Q: The target is beta-hydroxyacyl-ACP dehydratase from Pandoraea: MTATSHRWPPIGELLPHRAPMLLIDAVTAHDANSICVQATPDMHGWYADAQGDMPVHIVIELMAQAIAAHEALTRRLSGLPPAPGVLLGTRRLEATVTSLPGGRPVSVHATCVLRDDTGNGAYDCHVESDGESVVTATLKVHQPKDFSAFLLEHLT

The starting minibinder is: SYVYEFIYLFLFVPKSLLVGGTLKIPVEVVDEIVEITVDEDGEATVKSKKVKVTVQVFPEGDNLWVLIFIRIPNEDDN

A: All structures and outcomes here are computed predictions, with no measured affinities behind them.

Q: What does K24H do in the binder's second strand?

A: Computed binding is essentially unchanged, so the start remains the incumbent. Lys24 pairs its backbone with target His154 and rests against Thr156, whereas histidine only grazes target Leu155. The contacts don't explain why that loss is tolerated.

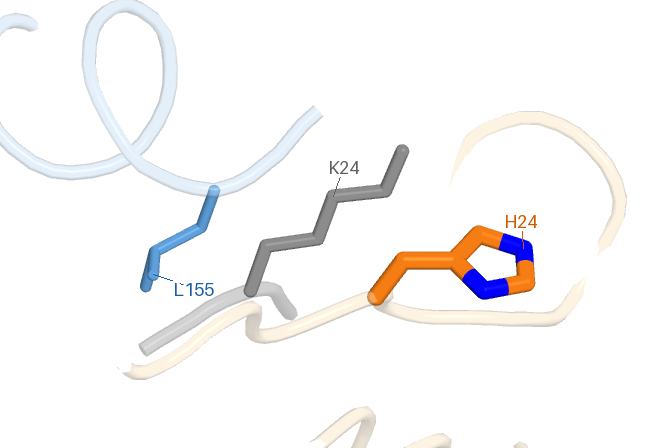
K24H near target Leu155, with the old binder overlaid on the new pose, the old side chain gray, the new one orange and the target blue. Here and below, any dashes link polar atoms that lie close in one sampled model; some don't hold up in repeat predictions, and the text doesn't count them.

Q: How about Y2H and V3Q, early in the first strand?

A: The mutant scores level with the incumbent and is set aside. His2 keeps the backbone hydrogen bond to target Ala95 but loses tyrosine's packing on Thr96 and Val97. Gln3 hydrogen-bonds to target Glu94, where valine only packs, which may compensate.

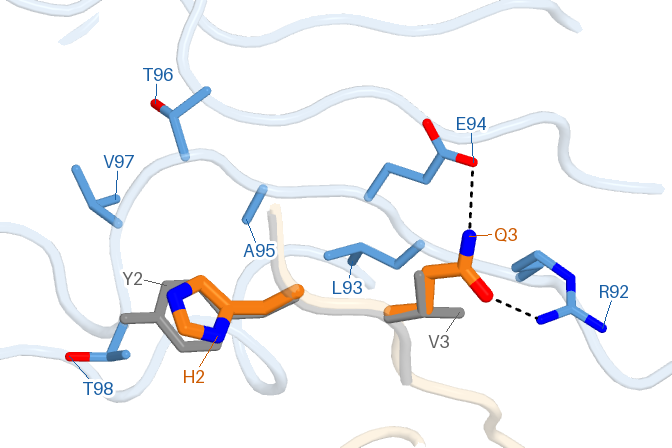
Y2H and V3Q along target residues Arg92 to Thr98.

Q: And F6D, I7G and L11Y, further along that strand?

A: The predicted effect is neutral, and none is kept. Asp6 gives up phenylalanine's packing on target Ile60 and Leu93 and its backbone bond to Arg91. Binder position 7 makes little contact either way, while Tyr11 settles against target Leu151, perhaps offsetting the loss.

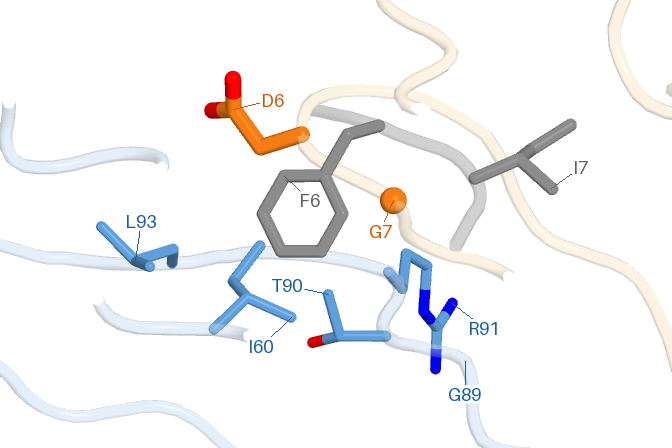
F6D and I7G near target Ile60, Thr90, Arg91 and Leu93.

Q: What happens with F6Y alone?

A: Computed binding goes up sharply, making this the incumbent. Phe6 lies against target Ile60 and Leu93; Tyr6 lies against His57 and Ile60. A ring with a polar tip may suit the histidine's surroundings, though no new hydrogen bond appears.

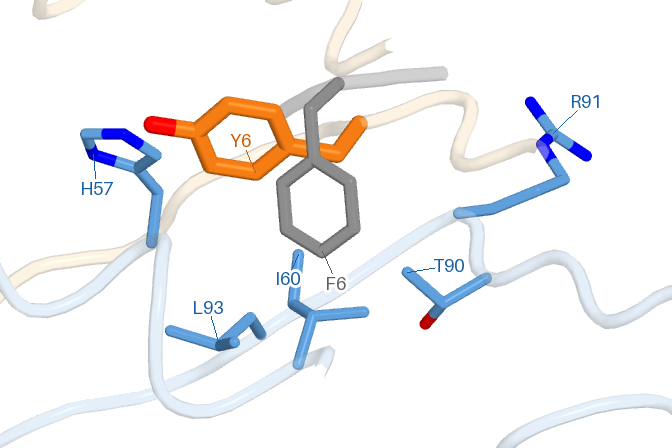
F6Y among target His57, Ile60 and Leu93.

Q: Does L17I, in a binder loop, matter?

A: It scores about the same, so leucine stays. Leu17 packs against target Leu151, while isoleucine merely brushes Leu151 and Leu155, suggesting that this contact contributes little.

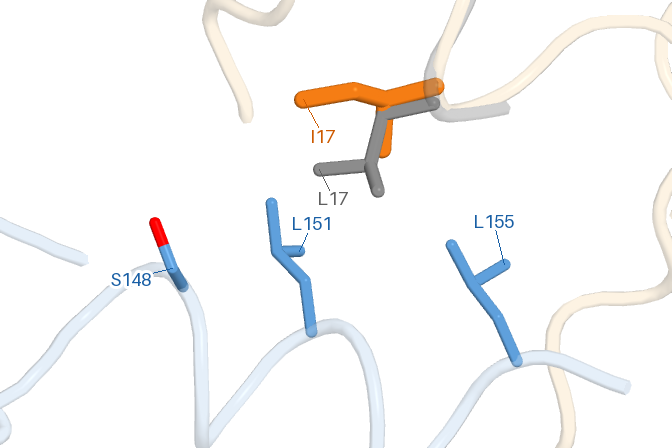
L17I beside target Leu151 and Leu155.

Q: What about L17A with K24Q?

A: The calculation has no real preference, and the incumbent stands. Neither new residue holds a steady contact, so packing on target Leu151 and the backbone bond to His154 disappear. Binder Thr22 also loses its bond to target Thr156. The target's C-terminal end seems tolerant of a looser fit.

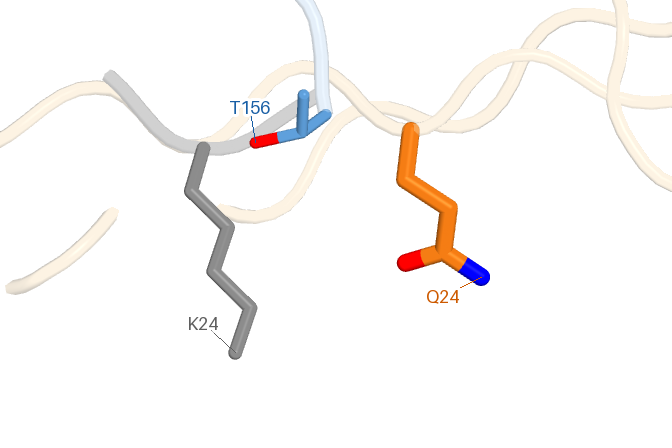
K24Q near target Thr156, with the old binder overlaid on the new pose.

Q: How does K24E fare with E60P and F69R, in the fifth and sixth strands?

A: The predicted effect is negative. Glu24 preserves lysine's contacts, and binder position 60 has no steady ones before or after. Phe69, however, packs against target His57, Ile58 and Ile60, a patch arginine hardly engages. Losing that ring may be the cost, though proline could also disturb its strand.

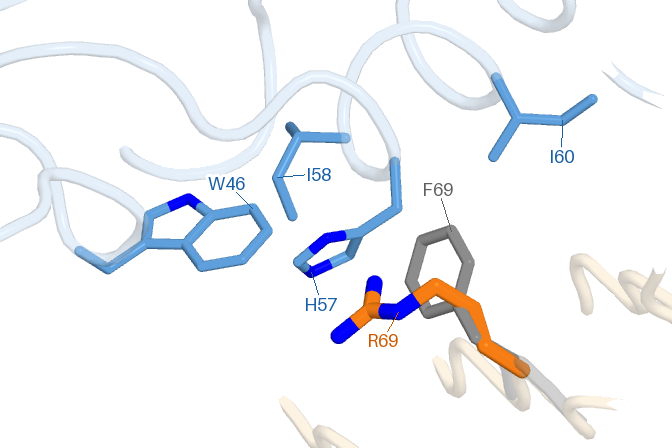
F69R facing target Trp46, His57, Ile58 and Ile60.

Q: What does F58V do in the fifth strand?

A: Computed binding holds steady, so the incumbent is unchanged. Valine reaches the same target residues as phenylalanine, Pro20, Met21 and Trp46, so a smaller hydrophobic side chain appears sufficient.

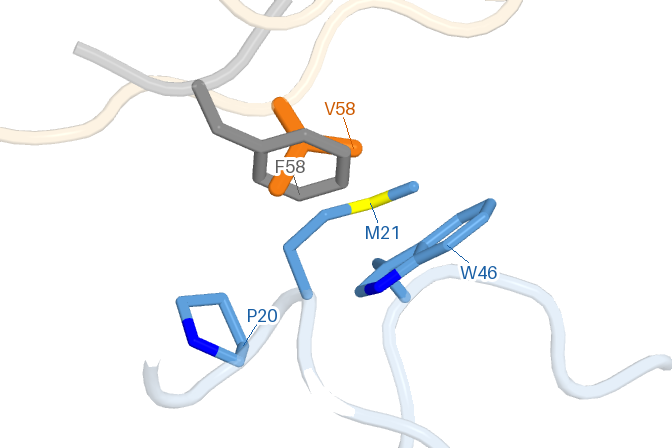
F58V against target Pro20, Met21 and Trp46.

Q: And Y8L, back in the first strand?

A: This mutant scores below the incumbent. Tyr8 rests on target Ile60 and hydrogen-bonds to Glu61. Leucine touches both but has no hydroxyl to offer the carboxylate, which probably explains the drop.

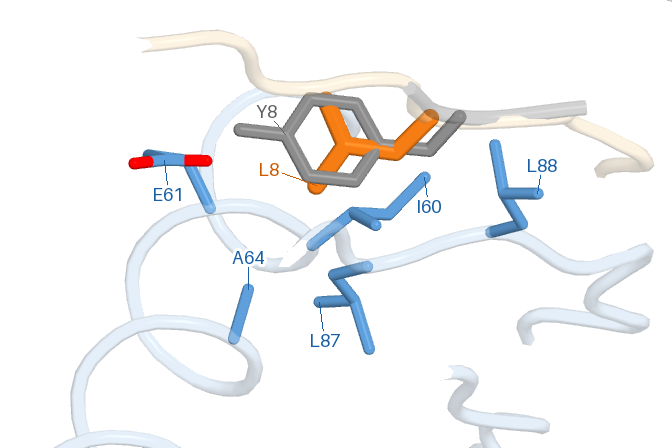
Y8L beside target Ile60 and Glu61.

Q: Suppose F58V comes with Q56Y, on the same strand?

A: The pair is strongly favored by the calculation and joins Tyr6 in the incumbent. Gln56 packs only on target Trp46; tyrosine adds Tyr47 and Ile58, plus a hydrogen bond to His57. Val58 keeps phenylalanine's partners. Since F58V alone is neutral, Q56Y likely supplies the gain, its ring and hydroxyl matching an aromatic patch with a polar neighbor.

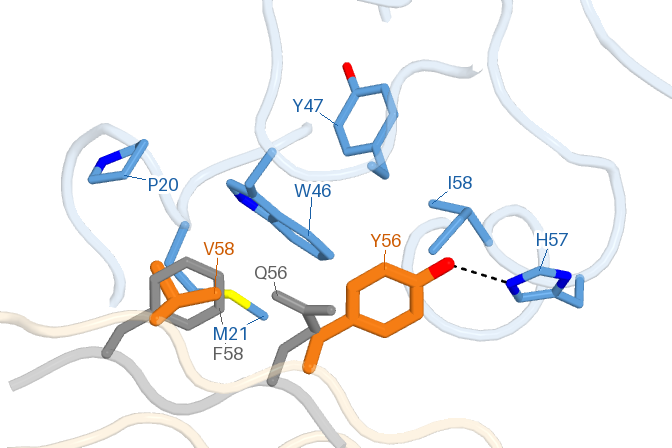
Q56Y and F58V with target Pro20, Met21, Trp46, Tyr47, His57 and Ile58.

Q: What comes of Y8H, V13A and L67Y together?

A: Computed binding goes down steeply. His8 still meets target Ile60 but loses the hydrogen bond to Glu61. On the binder's sixth strand, Tyr67 keeps leucine's packing on target Met21 and Trp46 and bonds to Glu61 itself, without rescuing the mutant. Binder position 13 has no steady contact either way. Losing Tyr8 probably contributes, but the effects aren't separated.

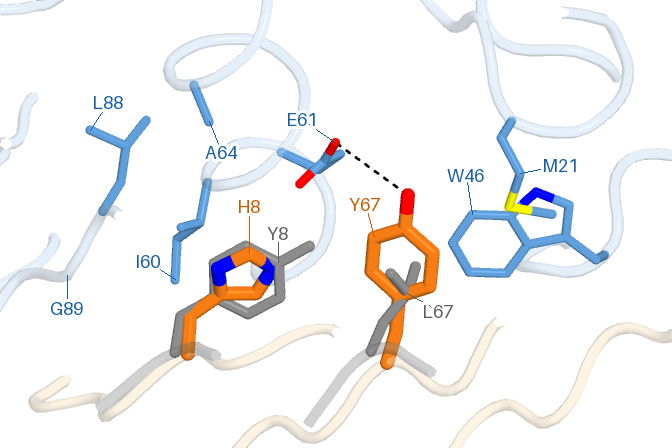
Y8H and L67Y around target Met21, Trp46, Ile60 and Glu61.

Q: And Y8I with L11V?

A: The calculation disfavors them. Ile8 packs against target Ile60, Leu88 and Gly89, and Val11 engages target Leu151 more than leucine does. The bond from binder position 8 to target Glu61 is again missing, and added packing apparently cannot replace it.

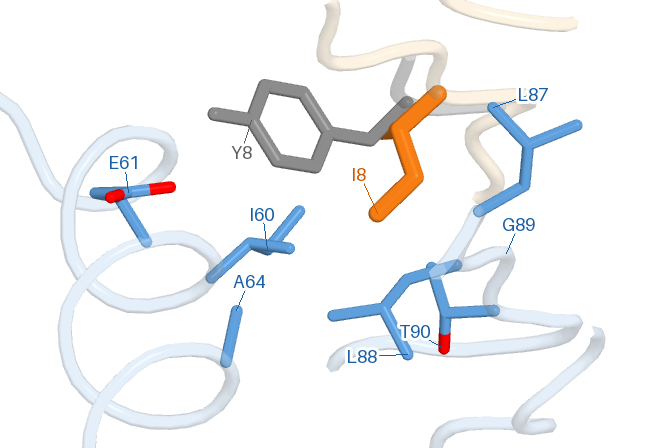
Y8I near target Ile60, Glu61, Leu88 and Gly89.

Q: What about G21Y in a loop, with W65S and L67W in the sixth strand?

A: That mutant scores far below the incumbent. Tyr21 gains contact with target Thr156, but Ser65 loses tryptophan's packing on target His17 and Met21. Trp67 keeps target Met21 while trading Trp46 for a hydrogen bond to Glu61. Removing one large ring or adding another nearby could be responsible.

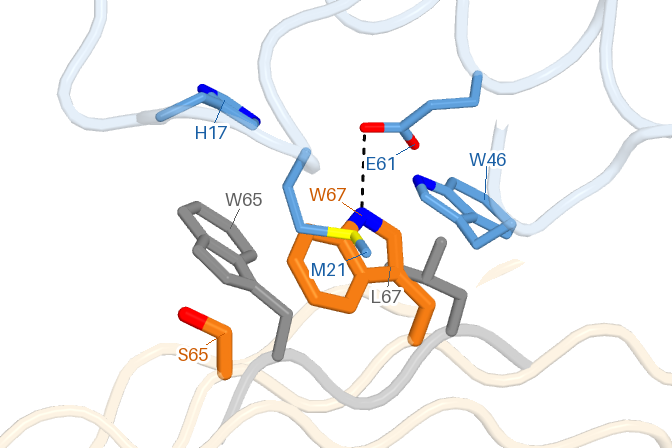
W65S and L67W with target His17, Met21, Trp46 and Glu61.

Q: How do E5D and L23G, in the first and second strands, compare?

A: Their predicted effect is negative. Asp5 exchanges glutamate's packing on target Arg91 for a salt bridge with Arg92, while Gly23 loses leucine's contact with target Leu155. Lost packing and a more flexible strand may outweigh the new charge pair.

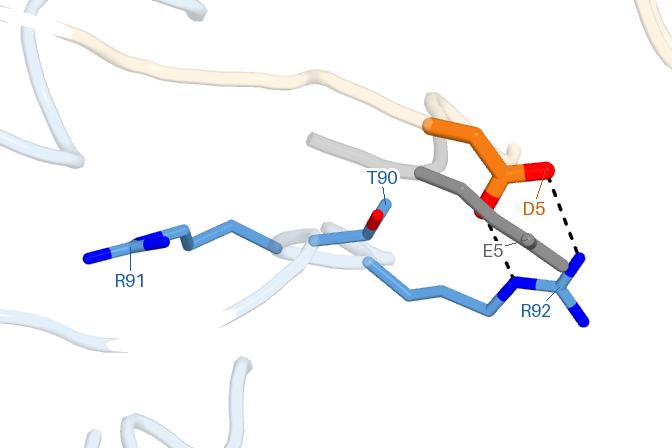
E5D alongside target Thr90, Arg91 and Arg92.

Q: What does F10K in the first strand do with L67N?

A: Computed binding barely moves, and neither is kept. Phe10 packs on target Leu87, whereas lysine hydrogen-bonds to His17, touches Met21 and forms a salt bridge with Glu61. Asn67 retains target Met21 but loses Trp46, so a gain and a loss may cancel.

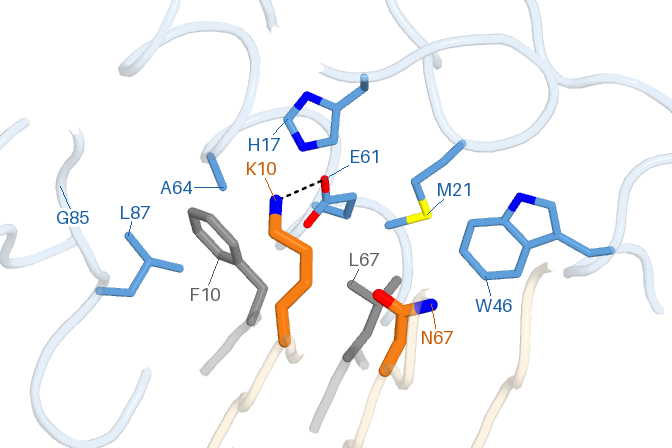
F10K and L67N near target His17, Met21, Trp46, Glu61 and Leu87.

Q: And F10K with G21R and K24H?

A: The predicted effect is positive, and all three enter the incumbent. Lys10 again bonds to target His17 and Glu61, now with binder Leu67 intact. Arg21 lies against target Leu155 and Thr156, where glycine has no steady contact. His24 hydrogen-bonds to target His154 and Thr156, which Lys24 only skims in the preceding incumbent. K24H alone is neutral in the starting design, and no single mutation can be credited here.

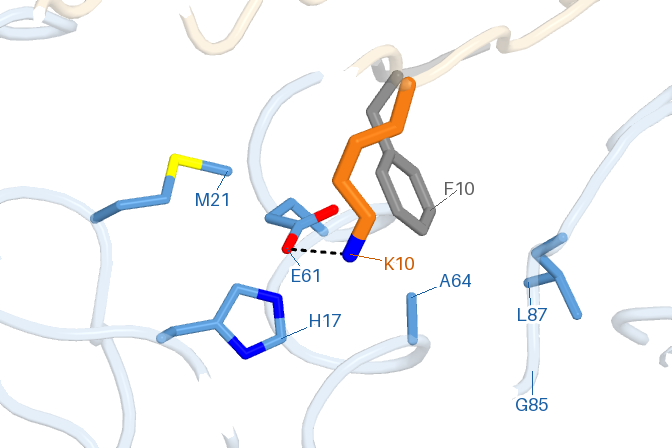
F10K with target His17, Glu61 and Leu87.

Q: Which design comes out best overall?

A: The one carrying F6Y, F10K, G21R, K24H, Q56Y and F58V, which scores far above the start and has a confidently predicted interface: SYVYEYIYLKLFVPKSLLVGRTLHIPVEVVDEIVEITVDEDGEATVKSKKVKVTVYVVPEGDNLWVLIFIRIPNEDDN

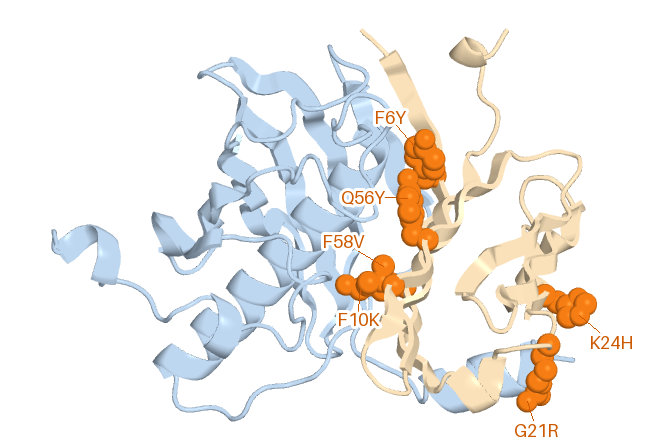
The final complex, with the target pale blue, the binder pale orange and the mutated side chains as orange spheres.

Q: What does this target want from a binder?

A: The predictions favor a first strand whose backbone pairs with target Arg91, Leu93 and Ala95, supported by tyrosines: Tyr6 against target His57 and Ile60, Tyr8 bonded to target Glu61, and Tyr56 spanning target Trp46, Tyr47 and His57. Hydrophobic Leu23, Trp65, Leu67 and Phe69 on the binder look worth keeping, though that evidence comes from combined mutations, and valine suffices at position 58. The binder's polar Lys10, Arg21 and His24 are favored as a group.

The changes to avoid are those seen in disfavored mutants: replacing Tyr8, removing the rings at binder positions 65 or 69, enlarging Leu67, or putting glycine at 23 or proline at 60. A new hydrogen bond or salt bridge does not reliably raise computed binding when packing is lost elsewhere.